Designing a minibinder against a Dabb family protein

A tyrosine on one of the target's helices lies at the heart of this site, offering both an aromatic ring and a hydroxyl group. The target is a Dabb family protein from Janthinobacterium, and the binder is a helical miniprotein of 68 residues. Structures and outcomes alike are computed: a prediction, not an experiment, settles each verdict.

Target sequence: MTCTSALRHIVLCDFLDGITSAKHAELVYEFSQLKHRIPGVRQFEWGPNVSPEGLDDGFTDCFTLTFDDAGARDVYLTHPAHLAFVEQLKPWLGRVLVFDYYPQEHPG

Starting binder: MSEETKREIIENLQDAAQWQKENGLLSKEEIEEMLESALKRDIKINGGDPDDEDFKEMYAILLRRLFN

Predicted complex (target, then binder):
């Protein structure tokens, strides 16, 4: 068994109504740059919520990071670049939900 | 900051702003605001001084490439 299995890190955000479009775009950009500053971050993905079912609990944005493994995720969580970004993000966040998983191949 | 680092910052910001321009999500003024703030932060993170000539030079390049 190897420790190289990719780990998916899902972040759902509820940005406060006072955020401007320019600030929102800046934060998405800065989040995207963490993969260039922190080792073991393979990919970054973002999208606004377009779910139509009313089952999204009011979350407005989804960010997905892919890590090399759980060790890379642990390094990321305490990395100075991530901590500095969190301080930039905090004034604009309402709620946040985080879900980590290893993608599984399922025969169905 | 190295010239390579400056180029990387400019290219990443240019790509982000170009996407906003192409998708019509931000006005020109909003893109300019985003660029100014993000560029200053990126310079600072890379050990530069966001209030000196590096900012002025890089910002002018970005505006020229996006809005020329």
């Amino acid at each position: 068994m190897t420790c190289t299995s990719a780990l998916r890190h899902i972040v759902l955000c509820d940005f406060l109504d006072g955020i401007t479009s320019a600030k929102h775009a800046e934060l998405v950009y800065e989040f995207s740059q963490l993969k260039h500053r922190i080792p073991g971050v393979r990919q970054f993905e973002w999208g606004p919520n377009v779910s139509p079912e009313g089952l999204d609990d009011g979350f407005t944005d989804c960010f997905t990071l892919t890590f090399d493994d759980a060790g890379a995720r642990d390094v990321y969580l305490t990395h100075p670049a991530h901590l500095a970004f969190v301080e930039q993000l905090k004034p604009w966040l309402g709620r946040v939900l985080v879900f980590d998983y290893y993608p599984q191949e399922h025969p169905g | 900051m190295s010239e390579e680092t400056k180029r990387e910052i400019i290219e990443n910001l240019q790509d982000a702003a170009q996407w906003q321009k192409e998708n019509g999500l931000l006005s020109k003024e909003e893109i300019e605001e985003m660029l100014e703030s993000a560029l200053k932060r990126d310079i600072k993170i890379n050990g530069g001084d966001p209030d000196d000539e590096d900012f002025k030079e890089m910002y002018a390049i970005l505006l020229r490439r996006l809005f020329n």

At the start, binder Leu13 and Ala16 in helix 1 and Met34, Ala38 and Asp42 in helix 2 surround that tyrosine, target Tyr29. Each step makes substitutions in the current lead, the best binder so far, and is judged against it.

1. Does phenylalanine in place of Met34 compromise binding? Prediction: Yes, binding is compromised. The ring on helix 2 meets target Ala25, Glu26 and Tyr29 just as methionine does, and binder Asn12 gains a contact with target Tyr29. These contacts do not explain the decline. The starting design remains the current lead.

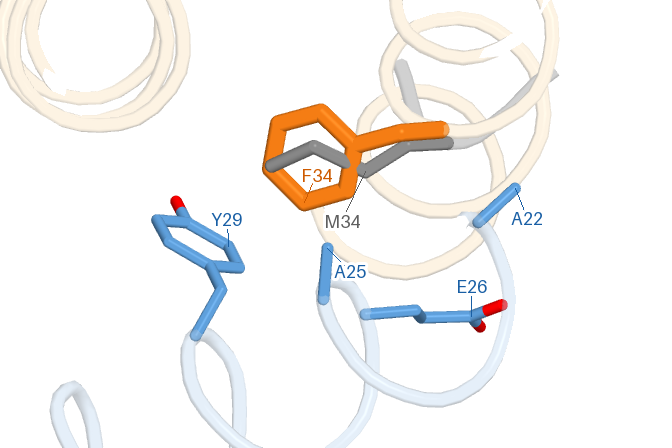
Phenylalanine (orange) in place of Met34 (gray), with target Ala22, Ala25, Glu26 and Tyr29 in blue. These views use one predicted model apiece and draw its polar contacts as dashes; the description keeps to bonds found in a majority of the models.

2. Is the effect of aspartate in place of Arg41 on affinity positive, negative or null? Prediction: Strongly negative. This helix 2 arginine forms a salt bridge with target Glu30 and rests against target Gln88, whereas the variant cannot be placed reliably. An acid facing Glu30 probably turns attraction into repulsion.

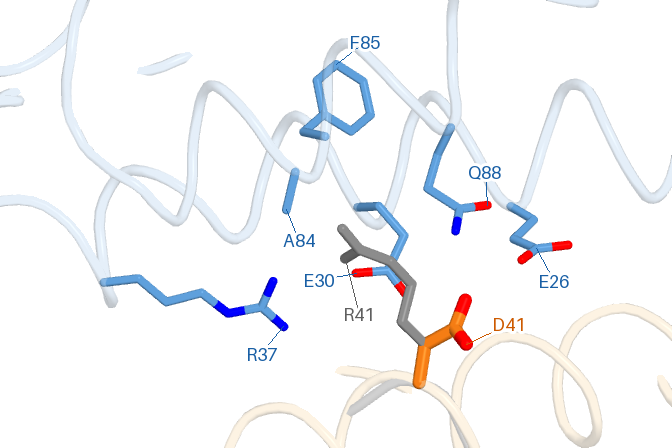
Aspartate in place of Arg41, overlaid on the earlier pose, with target Glu30, Arg37 and Gln88.

3. Is arginine in place of Glu33 bad news for binding? Prediction: Yes, very bad news. The glutamate, on helix 2, lies against target Ala22, and with arginine no convincing complex emerges. That modest contact explains little, though a long, positive side chain may be unwelcome so near target Lys23.

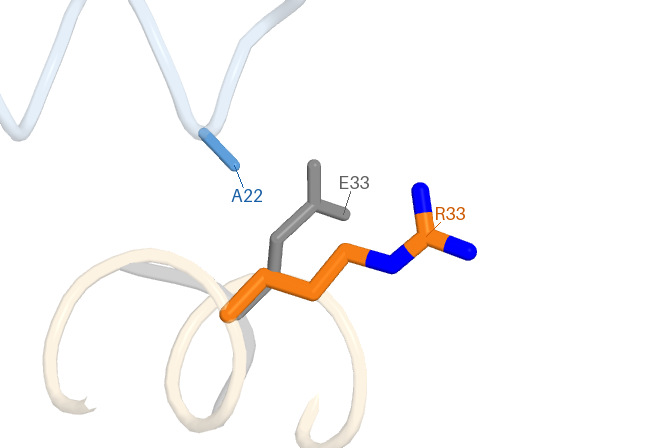
Arginine in place of Glu33, with target Ala22.

4. Do phenylalanine in place of Leu26, lysine in place of Ser37 and leucine in place of Ala38 push affinity up or down? Prediction: Far down. In the current lead, the loop leucine touches target Ser21, the serine hydrogen-bonds to target Glu26, and the alanine sits against target Tyr29. The variant has no dependable placement. Every substitution adds bulk, so crowding is plausible, but this step cannot separate them.

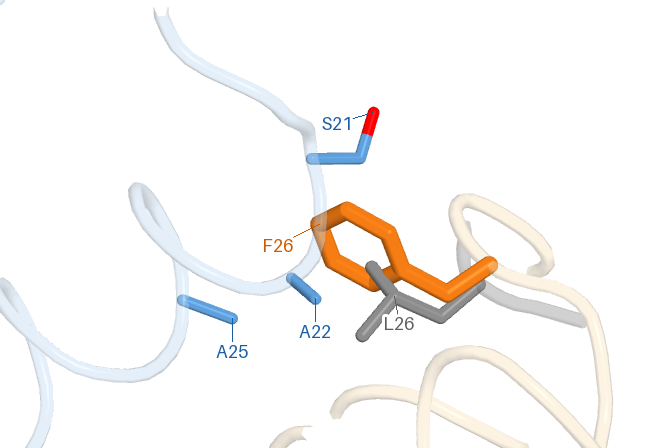
Phenylalanine in place of Leu26, overlaid on the earlier pose, with target Ser21, Ala22 and Ala25.

5. How does phenylalanine in place of Gln20 rate for affinity: positive, negative or null? Prediction: Positive, most likely. The helix 1 glutamine only grazes target Ala25, while the ring settles against target Ala25, Val28 and Trp46. Binder Met34 also reaches target Ala22. Covering a nonpolar patch with a nonpolar side chain probably accounts for the gain, and this variant becomes the current lead.

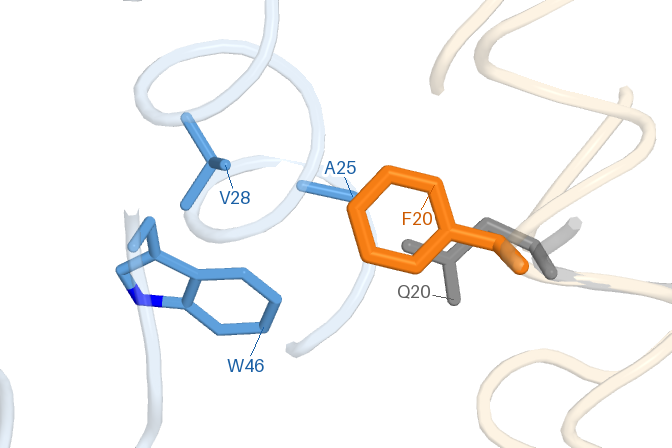
Phenylalanine in place of Gln20, with target Ala25, Val28 and Trp46.

6. Is binding compromised by phenylalanine in place of Leu13? Prediction: Yes, severely. Leucine on helix 1 leans on target Tyr29, and with phenylalanine the binder's position becomes uncertain. Both side chains are hydrophobic, which suggests that size or shape matters beside the tyrosine.

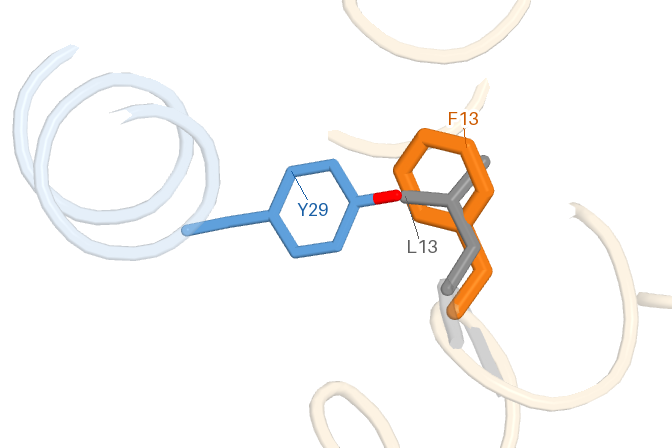
Phenylalanine in place of Leu13, overlaid on the earlier pose, with target Tyr29.

7. Is the combined effect of tyrosine in place of Ile9, alanine in place of Leu13 and phenylalanine in place of Trp19 positive, negative or null? Prediction: Strongly negative. Along helix 1, the isoleucine skims target Tyr29, the leucine presses against it, and the tryptophan meets target Trp46. The variant yields no trustworthy complex. Shortening the leucine may leave a gap, though the other substitutions could contribute.

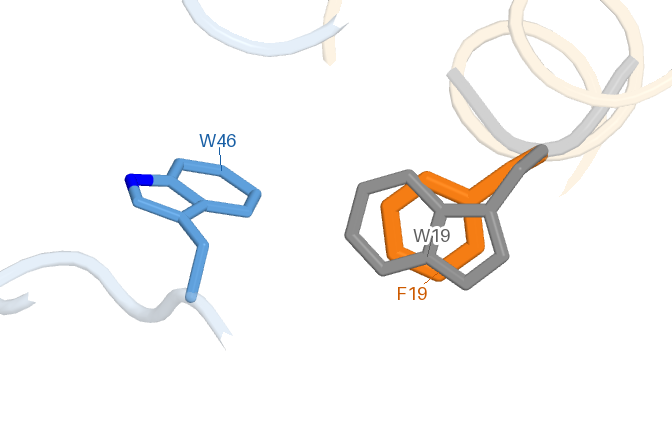
Phenylalanine in place of Trp19, overlaid on the earlier pose, with target Trp46.

8. Are asparagine in place of Asp15, arginine in place of Phe20 and aspartate in place of Ser37 bad news for binding? Prediction: Yes, very bad news. Binder Asp15 has no lasting target contact, but the other substitutions would bring charge to the nonpolar patch around target Val28 and an acid beside target Glu26. Either could hurt, and there is no reliable structure to check.

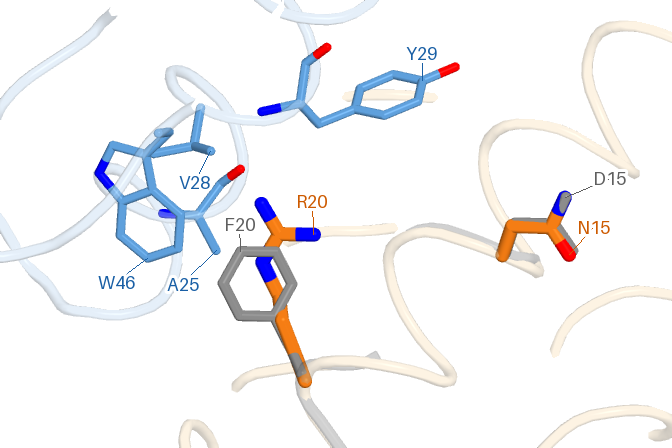
Arginine in place of Phe20 and asparagine in place of Asp15, overlaid on the earlier pose, with target Ala25, Val28, Tyr29 and Trp46.

9. Does glutamate in place of Ile45 push affinity up or down? Prediction: Down. The helix 2 isoleucine brushes target Arg37, but the glutamate ends up near the like-charged target Glu30. Binder Arg41 also loses its salt bridge to that residue and its hydrogen bond to target Gln88. The added acid seems to unsettle this polar network.

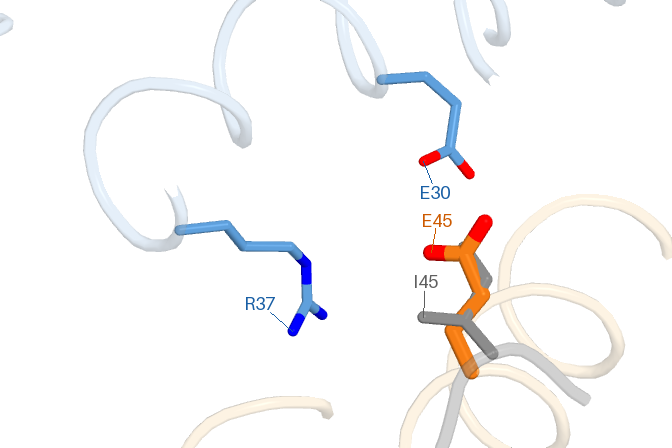
Glutamate in place of Ile45, with target Glu30 and Arg37.

10. Does tryptophan in place of Leu26 rate as positive, negative or null for affinity? Prediction: Strongly negative, most likely. The loop leucine touches target Ser21 and Ala25. Tryptophan keeps both, adds target His24 and Trp46, and hydrogen-bonds to the Ser21 backbone. Other contacts shift, however: binder Phe20 trades target Trp46 for Tyr29, and binder Asn12 and Met34 lose some packing. The large ring may win its contacts at its neighbours' expense.

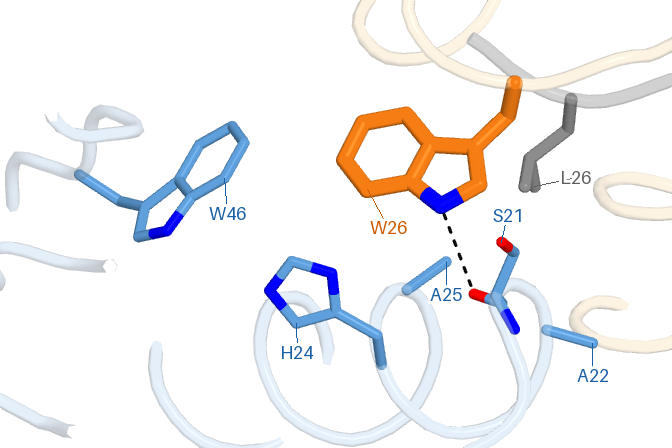
Tryptophan in place of Leu26, with target Ser21, His24, Ala25 and Trp46.

11. Does glutamine in place of Met34 compromise binding? Prediction: Yes, badly. Methionine now spans target Ala22, Ala25, Glu26 and Tyr29, while the glutamine variant finds no clear seat on the target. The side chains are similar in length, so a polar amide probably suits this largely nonpolar surface poorly.

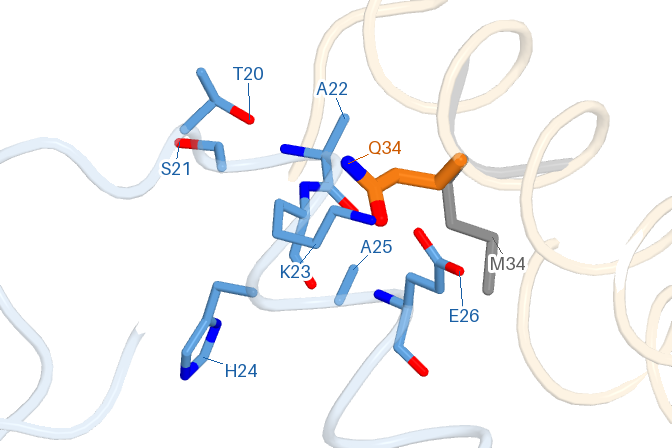
Glutamine in place of Met34, overlaid on the earlier pose, with target Ala22, Ala25 and Glu26.

12. Is the effect of phenylalanine in place of Leu26, tyrosine in place of Ala38 and leucine in place of Ile45 positive, negative or null? Prediction: Strongly negative. The original residues lie by target Ser21, Tyr29 and Arg37 respectively, and the variant's placement is unresolved. As in step 4, binder positions 26 and 38 both grow, hinting that at least one has little spare room.

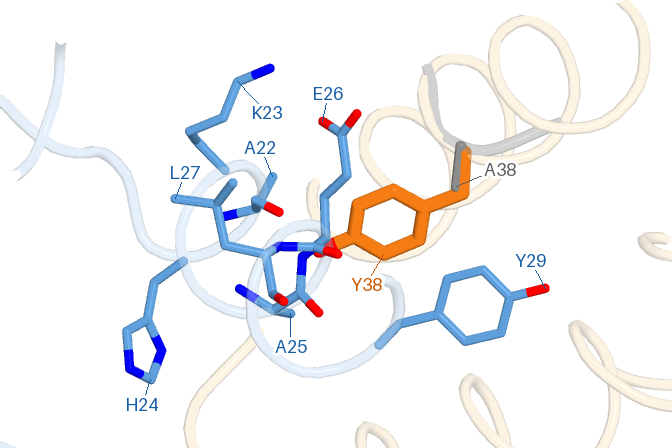
Tyrosine in place of Ala38, overlaid on the earlier pose, with target Ala25, Glu26 and Tyr29.

13. Is isoleucine in place of Glu33 bad news for binding? Prediction: No, neither good nor bad. Isoleucine meets target Ala22 as glutamate does. The negative charge therefore looks dispensable, and the loss in step 3 more likely reflects arginine's own charge or length. The current lead keeps glutamate.

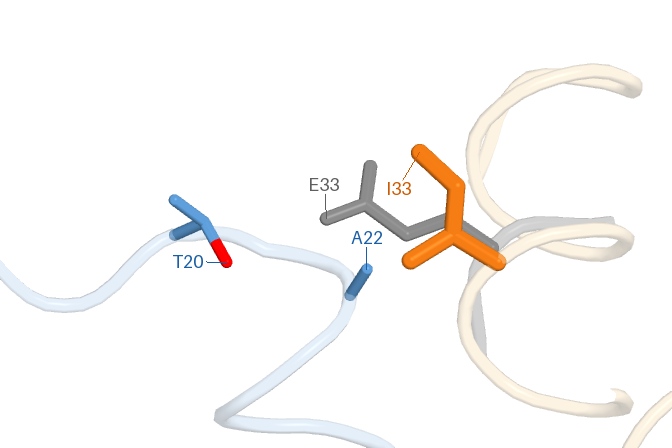
Isoleucine in place of Glu33, with target Thr20 and Ala22.

14. Does lysine in place of Ser37, on its own, push affinity up or down? Prediction: Far down. The helix 2 serine hydrogen-bonds to target Glu26, whereas lysine makes only glancing contact and forms no salt bridge. Its charge may be poorly positioned, or repelled by target Lys23. A nearby opposite charge does not guarantee a pairing.

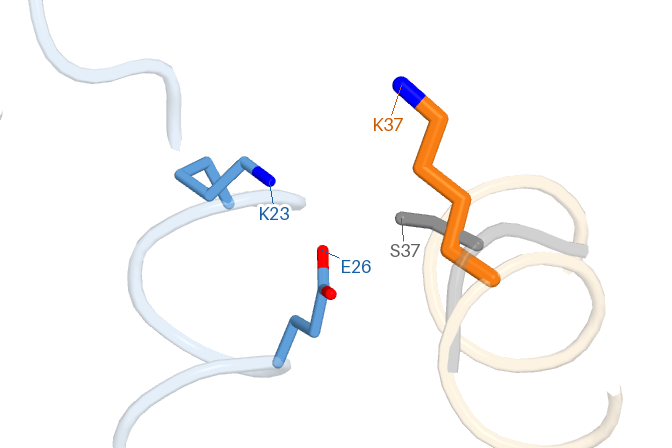
Lysine in place of Ser37, with target Lys23 and Glu26.

15. How do histidine in place of Asn12, phenylalanine in place of Met34 and leucine in place of Ser37 rate for affinity? Prediction: Positive, most likely. Histidine on helix 1 keeps the hydrogen bond to target Gln33 and adds contact with target Tyr29 and His36. Phenylalanine retains methionine's partners, and leucine exchanges serine's hydrogen bond for packing against target Ala22, Lys23 and Glu26. Binder Leu25 reaches target Trp46, although binder Arg41 loses its salt bridge to target Glu30. Phenylalanine alone is unfavorable in step 1, so its new surroundings may accommodate it or outweigh its cost. No single substitution can take the credit, and all three pass into the current lead.

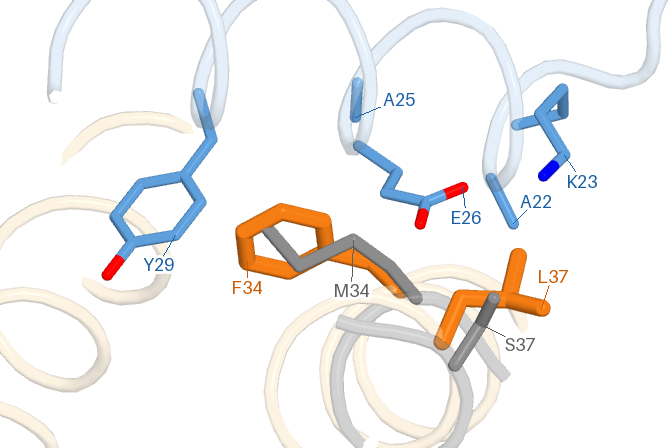
Phenylalanine in place of Met34 and leucine in place of Ser37, with target Ala22, Lys23, Ala25, Glu26 and Tyr29.

16. Do serine in place of Ile9, phenylalanine in place of Leu13 and alanine in place of Leu37 compromise binding? Prediction: Yes, severely. The first two positions face target Tyr29, and the third covers target Ala22, Lys23 and Glu26. No credible complex results. Step 6 suggests the phenylalanine could be enough, while the smaller side chains may also give up packing.

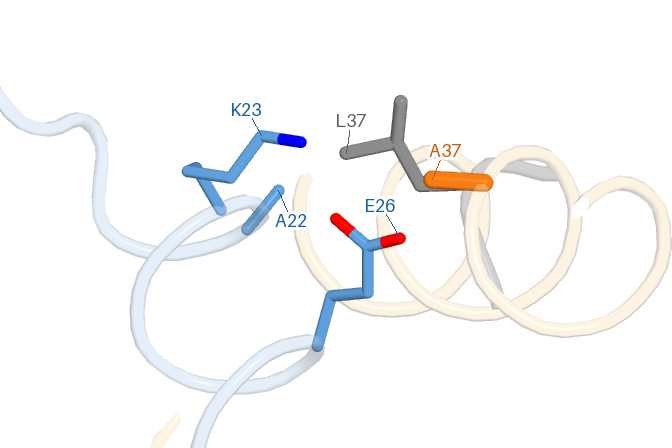
Alanine in place of Leu37, overlaid on the earlier pose, with target Ala22, Lys23 and Glu26.

17. Is the effect of glutamine in place of Arg7, methionine in place of Leu25 and proline in place of Lys56 positive, negative or null? Prediction: Null. Binder positions 7 and 56, in helices 1 and 3, make no persistent target contact before or after. In the loop, methionine touches target Trp46 as leucine does, apparently an even exchange. None is carried forward.

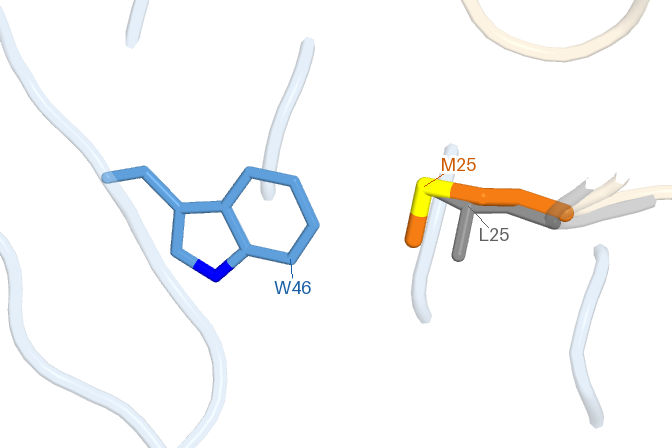
Methionine in place of Leu25, with target Trp46.

18. Are alanine in place of Leu26, glutamine in place of Glu33 and lysine in place of Ile45 bad news for binding? Prediction: Yes, very bad news. The leucine meets target Ser21 and Ala25, the glutamate target Ala22, and the isoleucine target Arg37. Where the variant sits is unclear. Lost loop packing and a positive charge beside Arg37 are both plausible causes.

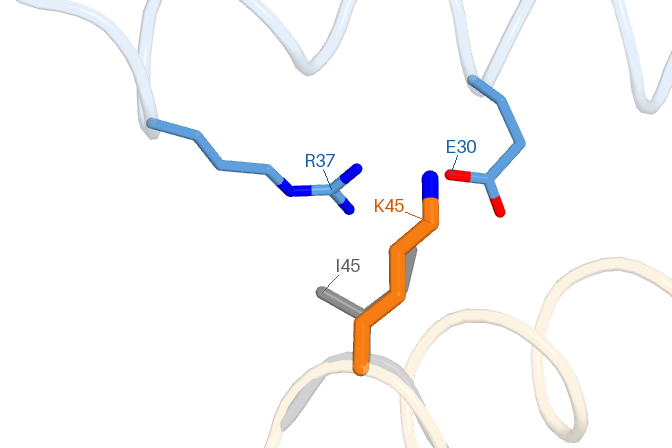
Lysine in place of Ile45, overlaid on the earlier pose, with target Glu30 and Arg37.

19. Does methionine in place of Trp19 push affinity up or down? Prediction: Up. Both side chains reach from helix 1 to target Trp46, so the contacts alone do not explain the gain. A slimmer, flexible chain may fit more easily against the target's ring. The substitution is kept.

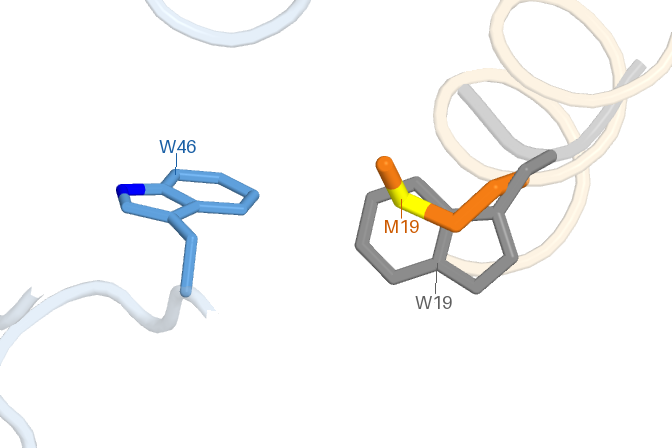
Methionine in place of Trp19, with target Trp46.

The design from step 19 is the best overall and is predicted to bind far better than the start, with a confidently modelled interface. It carries histidine in place of Asn12, methionine in place of Trp19, phenylalanine in place of both Gln20 and Met34, and leucine in place of Ser37.

Final binder: MSEETKREIIEHLQDAAQMFKENGLLSKEEIEEFLELALKRDIKINGGDPDDEDFKEMYAILLRRLFN

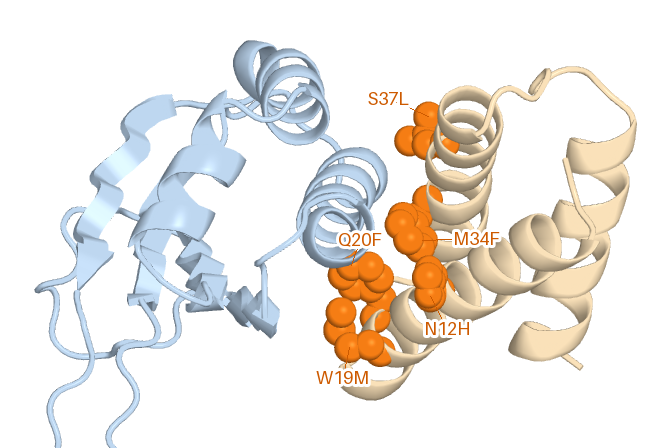
The final complex, with the target pale blue, the binder pale orange and side chains that differ from the start as orange spheres.

What does this target want from a binder? The predictions favor a close fit around target Tyr29, supplied by binder Leu13, small Ala16 and Ala38, and a hydrogen bond from Asp42. They also favor nonpolar cover for target Ala25, Val28 and Trp46, where binder Phe20 and Met19 each bring a gain as single substitutions. Binder His12, Phe34 and Leu37, which extend along the target helix, are supported only as a set. At the charged edge, the predictions favor keeping binder Arg41, which ends up paired with target Glu26 and Gln88, along with binder Asp42 and Ile45 against target Arg37.

In the binder, the predictions argue against acids at positions 41 and 45, arginine at 33, lysine at 37 and polar glutamine at 34. They also disfavor phenylalanine at 13 and tryptophan at 26, where leucine serves better even though a larger ring can touch more of the target.